# Nanobody design against an Actinomycetes ester cyclase

Target, ester cyclase: MSQREQLIRGIYRTMFETGDVTLADRIVTPGFVDHAAPPAPVPAGPDQLRAVVTYLHSVLTDIRYEIEDVLHDGDRLAYRTTMSATQTGELFGFPPNGRGFCTTQIHIVRFDGDRIAEHWACRDDLGALRQLGHIA

Starting nanobody, numbered sequentially like the target: QVQLQESGGGLVQAGGSLRLSCAASGSITLLNSMGWYRQAPGKLRELVAAITRRGETSYADSVKGRFTISRDNAKNTVYLQMNSLKAEDTAVYYCNAQEVTRKKIDEYWGQGTQVTVSS

Predicted complex (target, then binder):
């Protein structure tokens, strides 16, 4: 397992699953851009990562990720995840109803040295809303 | 394999009360969510109440203040106390439970129990 793959697995276990954003400056570059960030006006940099993690923990609990596939191409790493959580706050305009979801996400990151410079994602949010019972 | 068994349905006069129970059995790892849905003839199944393992509750607006959901995690059992029953509460009530893991979601449904509220 490459050092970059170990870093990605560590970020999910130590930051996204826990809500602990104290290491964001060590993980991403000062100019980090999250192309998949929620539509909040957060400047480029580690604060984009902190905002996503903090937001997730404000509306979800029991957040878990499994890293399934990892693909390498130069400075880019693509990976497939399975994310599960329980809804505890308002999500996409829907109130919580005590249900959870377990859905697929695909991510691409671009490294600049030992830090992540860019992130893209496609998340099965429609599948999550269906499992939560908010839509048909 | 998880099986859900409802009990406590029946015929009751308007203004009366019923208590539904649903016991989960089988190969249970961890039930994240348990709840009650209902379906009247010709209508869509709707959420009535749900409760997480931690005890967080959610209610349909139509039942708030009249119905109370609770669960006994040791028995894997969920309860619905239904007070001040109205004719519009007449429906088949289905128990629901979710198991959510890192890799999958499994959802279980009971066979349903009839609640009939007469005037």
């Amino acid at each position: 397992m490459s050092q970059r793959e170990q870093l990605i697995r560590g970020i999910y276990r130590t930051m996204f699953e826990t809500g602990d954003v104290t290491l964001a400056d060590r993980i991403v570059t000062p100019g980090f851009v999250d192309h998949a960030a929620p539509p909040a006006p957060v400047p480029a940099g580690p604060d984009q990562l902190r905002a996503v993690v903090t937001y997730l923990h404000s509306v979800l609990t029991d957040i878990r990720y499994e890293i399934e596939d990892v693909l390498h191409d130069g400075d880019r790493l693509a990976y497939r995840t399975t994310m599960s959580a329980t809804q505890t706050g308002e999500l996409f305009g829907f109130p919580p109803n005590g249900r959870g979801f377990c859905t697929t996400q695909i991510h691409i990151v671009r490294f600049d040295g030992d830090r992540i410079a860019e992130h893209w994602a496609c998340r099965d949010d429609l599948g999550a809303l269906r499992q939560l019972g908010h839509i048909a | 394999q998880v099986q859900l068994q409802e009990s406590g349905g029946g015929l009751v006069q308007a203004g009366g009360s019923l208590r539904l129970s649903c016991a989960a059995s089988g190969s249970i790892t961890l039930l994240n969510s348990m709840g009650w849905y209902r379906q009247a003839p010709g209508k869509l199944r709707e959420l009535v109440a749900a409760i997480t393992r931690r005890g967080e509750t959610s209610y349909a607006d139509s039942v708030k203040g009249r119905f109370t959901i609770s669960r006994d995690n040791a028995k894997n059992t969920v309860y619905l106390q239904m007070n001040s029953l109205k004719a519009e509460d007449t429906a088949v009530y289905y128990c629901n439970a979710q198991e959510v893991t890192r890799k999958k979601i499994d959802e279980y449904w009971g066979q349903g129990t009839q609640v009939t509220v007469s005037s």

All structures and binding effects here are computed, and only experiments could confirm them.

## 1. S33I and R102Y

S33 in CDR1 hydrogen-bonds to the backbone of target G98. R102 in CDR3 salt-bridges target E17, hydrogen-bonds to the Y65 backbone and packs against E66 and the like-charged R64. Together the swaps decrease predicted affinity, so the starting design remains the parent. The mutant cannot be placed reliably. Isoleucine lacks serine's hydroxyl and tyrosine lacks arginine's charge, so either could be responsible.

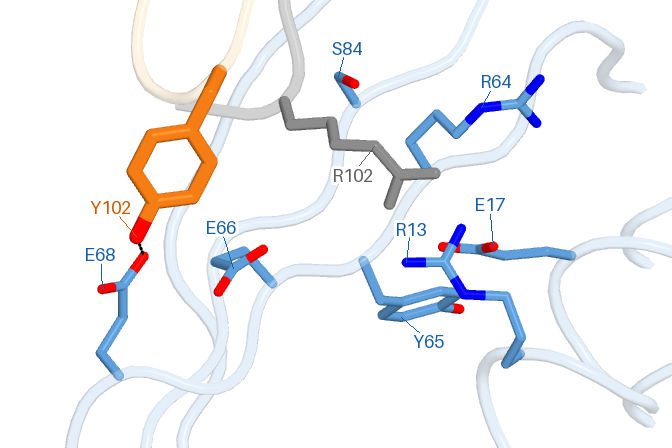
R102Y near target E17, R64, Y65 and E66, with the old side chain gray, the new one orange and target residues blue. In every panel, a dashed line is a polar contact in that particular model; the text counts only contacts that most of the models share.

## 2. A50W

A50 in CDR2 only grazes target N97. Predicted affinity increases with tryptophan, and this mutant becomes the parent. W50 lies against target T88, P96, N97 and G98, and its broad ring probably covers surface that alanine cannot reach. Elsewhere, binder S58 loses its contacts and T52 leaves G98, while I105 gains packing on target G100 and F101, and R53 nears target R64.

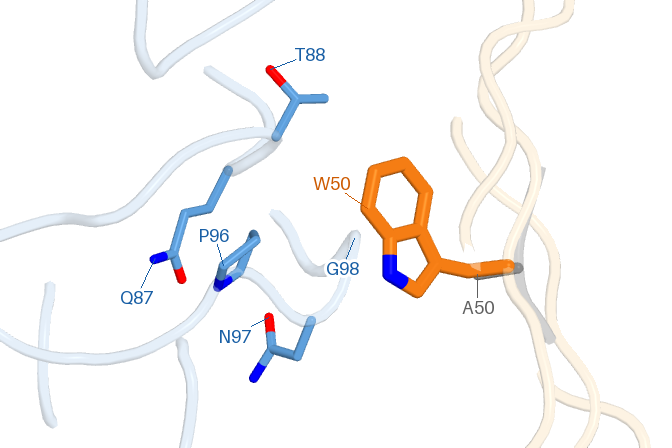
A50W beside target T88, P96, N97 and G98, with the old binder laid onto the new pose.

## 3. R54K

R54 in CDR2 forms a salt bridge with target D62. Lysine leaves predicted affinity about the same, and the parent stays. K54 only brushes target T61 and D62, which suggests that this bridge contributes little.

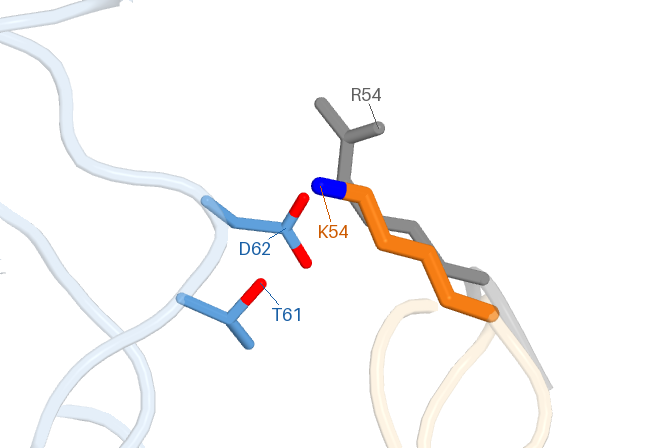
R54K beside target T61 and D62.

## 4. R102G and E107Y

Both swaps remove CDR3 charges: R102 pairs with target E17 and lies along R64, Y65 and E66, while E107 pairs with target R99. The combination is predicted to weaken binding greatly and is dropped. No dependable pose emerges. Neither new residue can form a salt bridge, and glycine may loosen the loop, but the effects cannot be separated here.

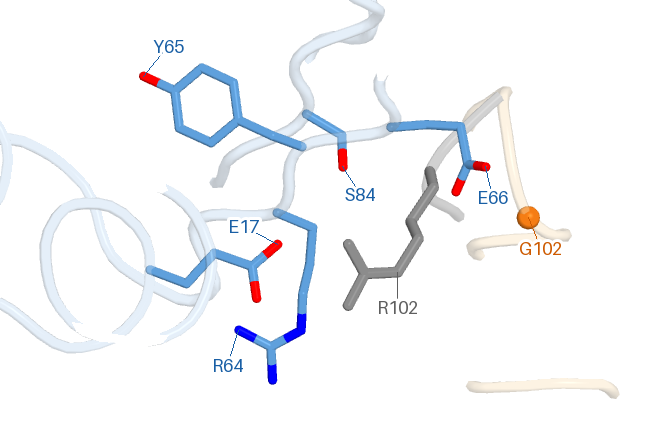
R102G near target E17, R64, Y65 and E66, with the mutant laid onto the parent's pose.

## 5. K104R

K104 in CDR3 makes marginal contact with target C102. With arginine, predicted affinity holds steady, so the parent is kept. R104 is equally peripheral and carries the same charge.

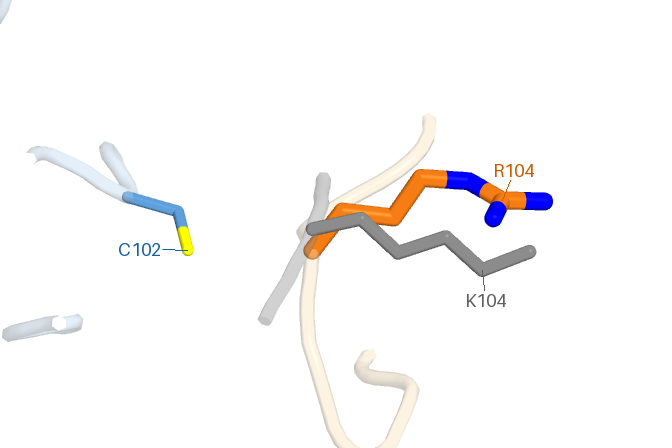
K104R near target C102.

## 6. E107G

This swap removes the CDR3 carboxylate that pairs with target R99. Predicted affinity decreases sharply, and the parent is unchanged. The model finds no convincing placement for the mutant. The salt bridge is probably an anchor, although glycine's flexibility may also contribute. Losing E107 could be enough to account for mutant 4.

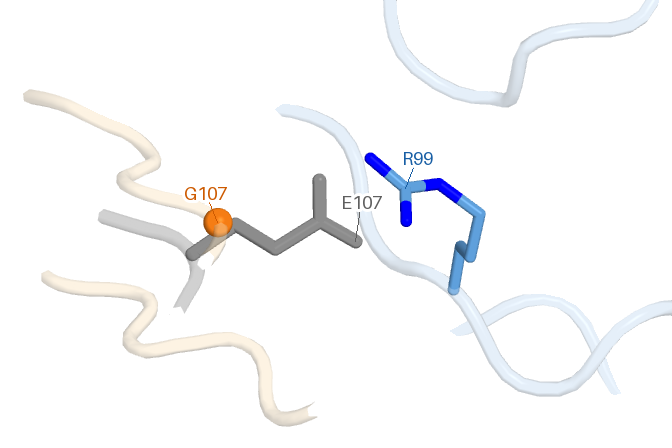
E107G opposite target R99.

## 7. R102Q

R102 in CDR3 bridges to target E17 and bonds to the Y65 backbone, but also brings its positive charge close to target R64. Glutamine is predicted to strengthen binding greatly, making this the new parent. Q102 keeps the backbone hydrogen bond and packs on target R64, Y65, T82 and M83. The E17 bridge goes, as does one between binder K103 and target E68. The likely benefit is relief from repulsion with a side chain that remains flexible and polar. Tyrosine and glycine also removed the charge, but they have very different shapes and came with other swaps.

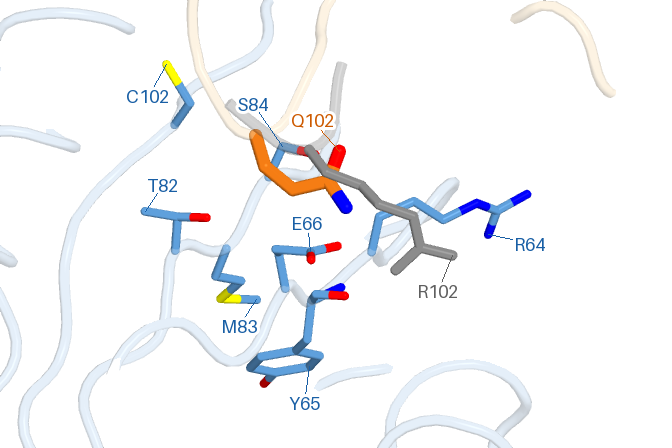
R102Q among target R64, Y65, E66, T82 and M83.

## 8. R53M and N96D

R53 in CDR2 packs and pairs with target D62, close to target R64. N96 in CDR3 lightly contacts target R99. A large decrease in predicted affinity follows, and neither swap is kept. M53 still packs on D62 but cannot pair with it, while target R99 gains a salt bridge from D96 and a hydrogen bond from binder Y37. The lost D62 bridge may be costly, or a second acid may sit poorly near binder E107; neither swap is tested alone.

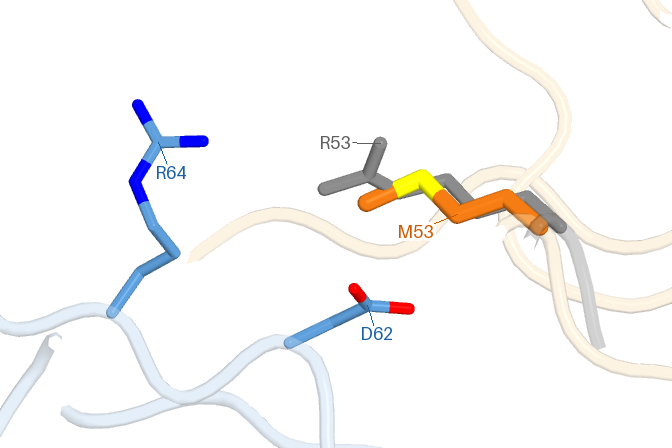
R53M beside target D62 and R64.

## 9. I105L

I105 in CDR3 rests on target G100, F101 and C102. Leucine is predicted to weaken binding substantially, so isoleucine stays. L105 packs on target F101 and Q131, while binder R54 gains a bridge to target D62 and Q102 reaches target E66. These contacts do not explain so large a loss. Isoleucine branches at the β-carbon, next to the backbone, and leucine's more distant branch may support the local conformation less well.

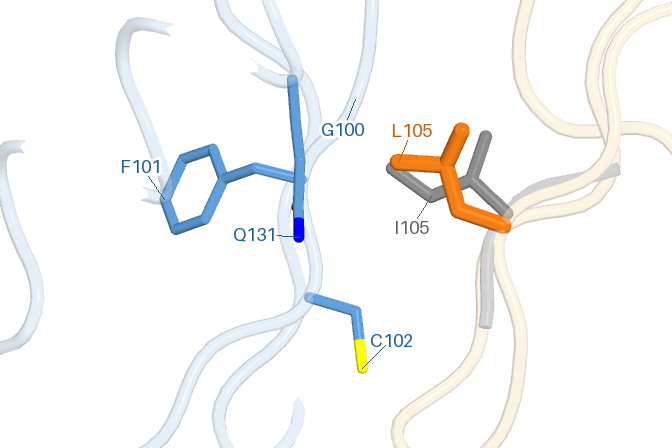
I105L against target G100, F101, C102 and Q131.

## 10. N32L

N32 in CDR1 sits at the edge of contact with target D62 and T86. Predicted affinity decreases steeply, and the swap is discarded. The mutant's pose is uncertain. Such faint contacts explain little, but a small polar residue may suit these polar neighbours or help shape CDR1.

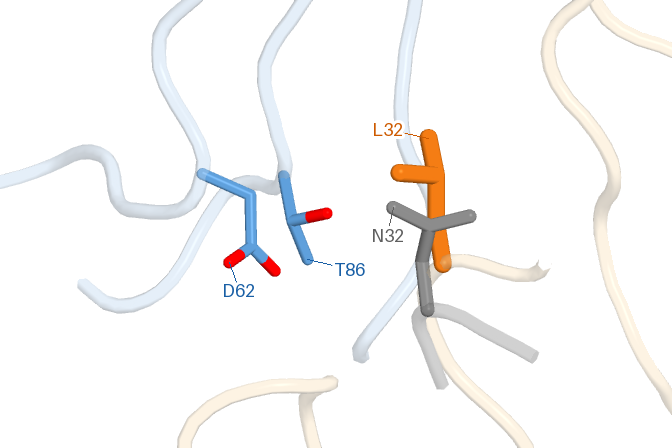
N32L near target D62 and T86.

## 11. L31F and E56I

L31 in CDR1 has no consistent target contact, and E56 in CDR2 skims target T61 and T88. The pair is predicted to strengthen binding, and both swaps enter the parent. I56 packs on T88, whereas F31 still makes no lasting contact. Nonpolar packing against threonine's methyl group is a plausible cause, though an indirect effect of F31 cannot be excluded.

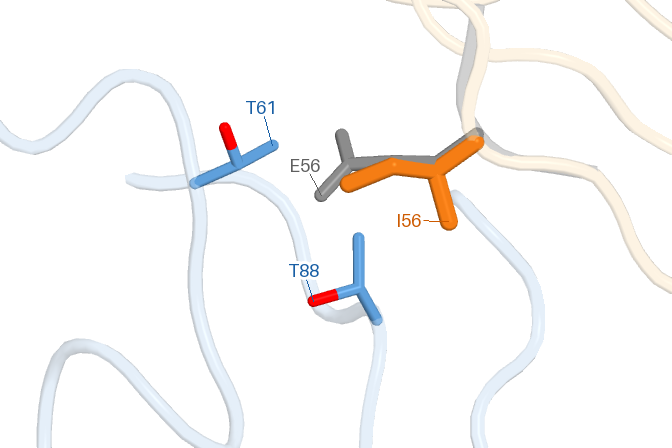
E56I beside target T61 and T88.

## 12. T52V and K104E

T52 in CDR2 packs on target T61, and K104 in CDR3 hardly reaches target C102. Predicted affinity is essentially unchanged, and the parent stands. V52, similar in shape to threonine, packs on target T61 and T88. E104 stays peripheral, and binder R53 is no longer close to target R64. Unless the effects cancel, neither the hydroxyl at 52 nor the charge at 104 seems important.

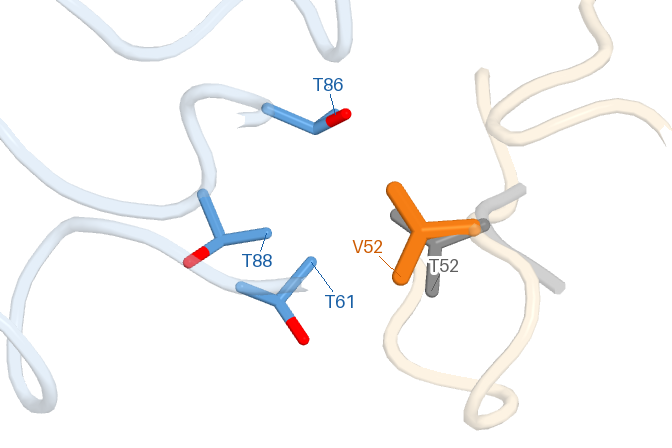
T52V among target T61, T86 and T88.

## 13. I105V

In this parent, I105 in CDR3 spans target G100, F101, C102 and Q131. Valine has little effect on predicted affinity and is not adopted. V105 retains only F101, while binder Q102 gains packing on target M83 and K103 bridges to target E68. Valine shares isoleucine's β-branch, so the contrast with leucine suggests that shape matters more than reach.

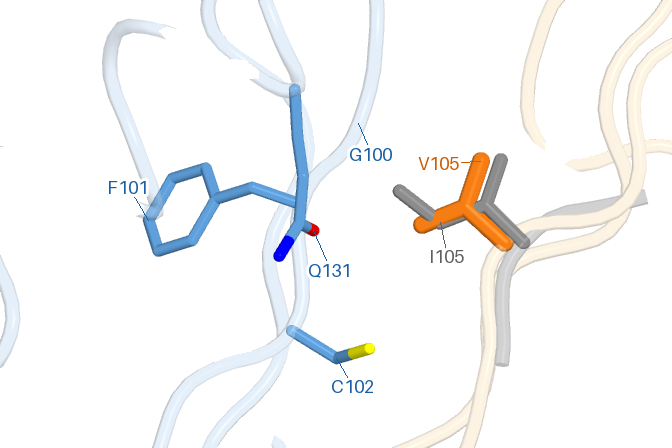
I105V near target G100, F101, C102 and Q131.

## 14. I105R

Arginine replaces the same CDR3 isoleucine over target G100, F101, C102 and Q131. Predicted affinity decreases, and the parent keeps I105. R105 packs on G100 and Q131 and hydrogen-bonds to the Q131 backbone, but leaves F101 and C102. Binder Q102 also reaches target E66. A long, charged side chain without a β-branch probably suits this largely nonpolar patch poorly.

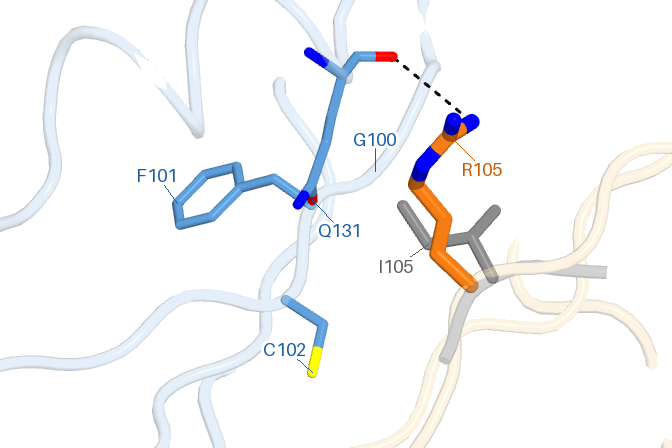
I105R beside target G100, F101, C102 and Q131.

## 15. K104W

K104 in CDR3 just brushes target C102. This swap is predicted to weaken binding and is not carried forward. W104 makes no better contact, and neighbouring I105 loses target G100, although binder K103 gains bridges to target E66 and E68. Since arginine and, alongside T52V, glutamate are tolerated, the bulky hydrophobic ring may be disturbing the loop.

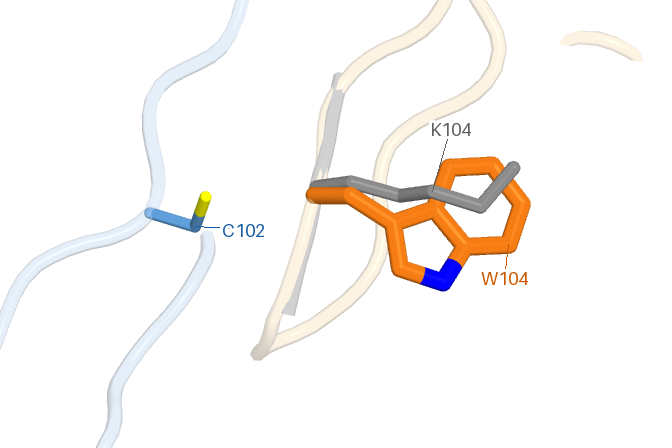
K104W near target C102.

## 16. N32Y and Q98W

N32 in CDR1 lies loosely by target D62 and T86. Q98 in CDR3 packs on target R99 and hydrogen-bonds to the G100 backbone. Together the swaps are predicted to weaken binding severely, and the parent is retained. The complex cannot be modelled with confidence. Either large ring could crowd the interface: mutant 10 already suggests that position 32 is sensitive, and tryptophan may not reproduce glutamine's backbone bond.

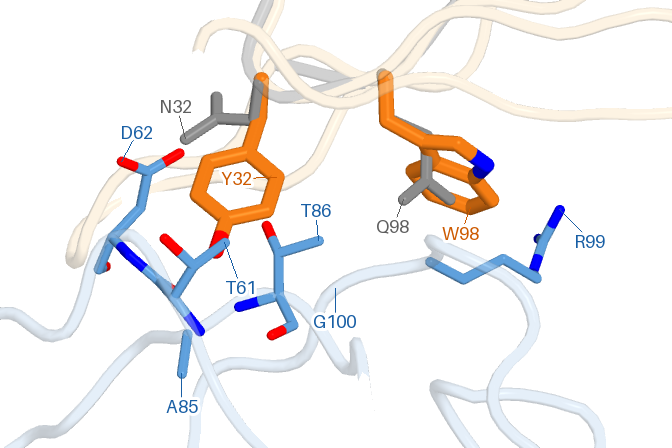
N32Y and Q98W near target D62, T86, R99 and G100, with the mutant laid onto the parent's pose.

## The final design and what the target wants

The best design is mutant 11, carrying L31F, A50W, E56I and R102Q. Its predicted affinity is much higher than the starting design's, and its interface is modelled with confidence.

Final nanobody: QVQLQESGGGLVQAGGSLRLSCAASGSITLFNSMGWYRQAPGKLRELVAWITRRGITSYADSVKGRFTISRDNAKNTVYLQMNSLKAEDTAVYYCNAQEVTQKKIDEYWGQGTQVTVSS

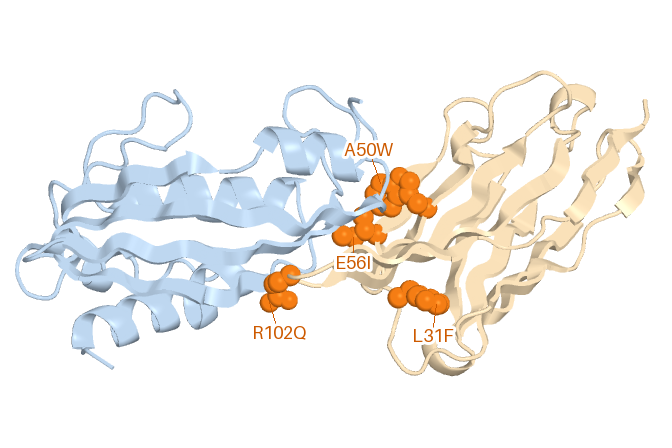
The final complex, with the target pale blue, the binder pale orange and side chains that differ from the start as orange spheres.

The predictions favor a binder built around the target stretch from P96 to C102. They support a large aromatic at binder position 50, covering target T88 and P96 to G98, and an acid at 107 facing target R99. Position 105 does best with a β-branched hydrophobic residue on target F101. Binder S33 and Q98 hydrogen-bond to the target backbone, Y37 bonds to R99, and L47 and V100 add packing, although none is tested alone.

Beside target R64 and T82, the predictions favor neutral, polar glutamine at binder position 102. With less certainty, they support isoleucine at 56 against target T88 and arginine at 53 opposite target D62. Positions 52, 54 and 104 appear to tolerate conservative swaps.

The changes predicted to weaken binding, and so to avoid, include removing the acid at 107, placing leucine or arginine at 105, and introducing bulky hydrophobic residues at 32 or 104.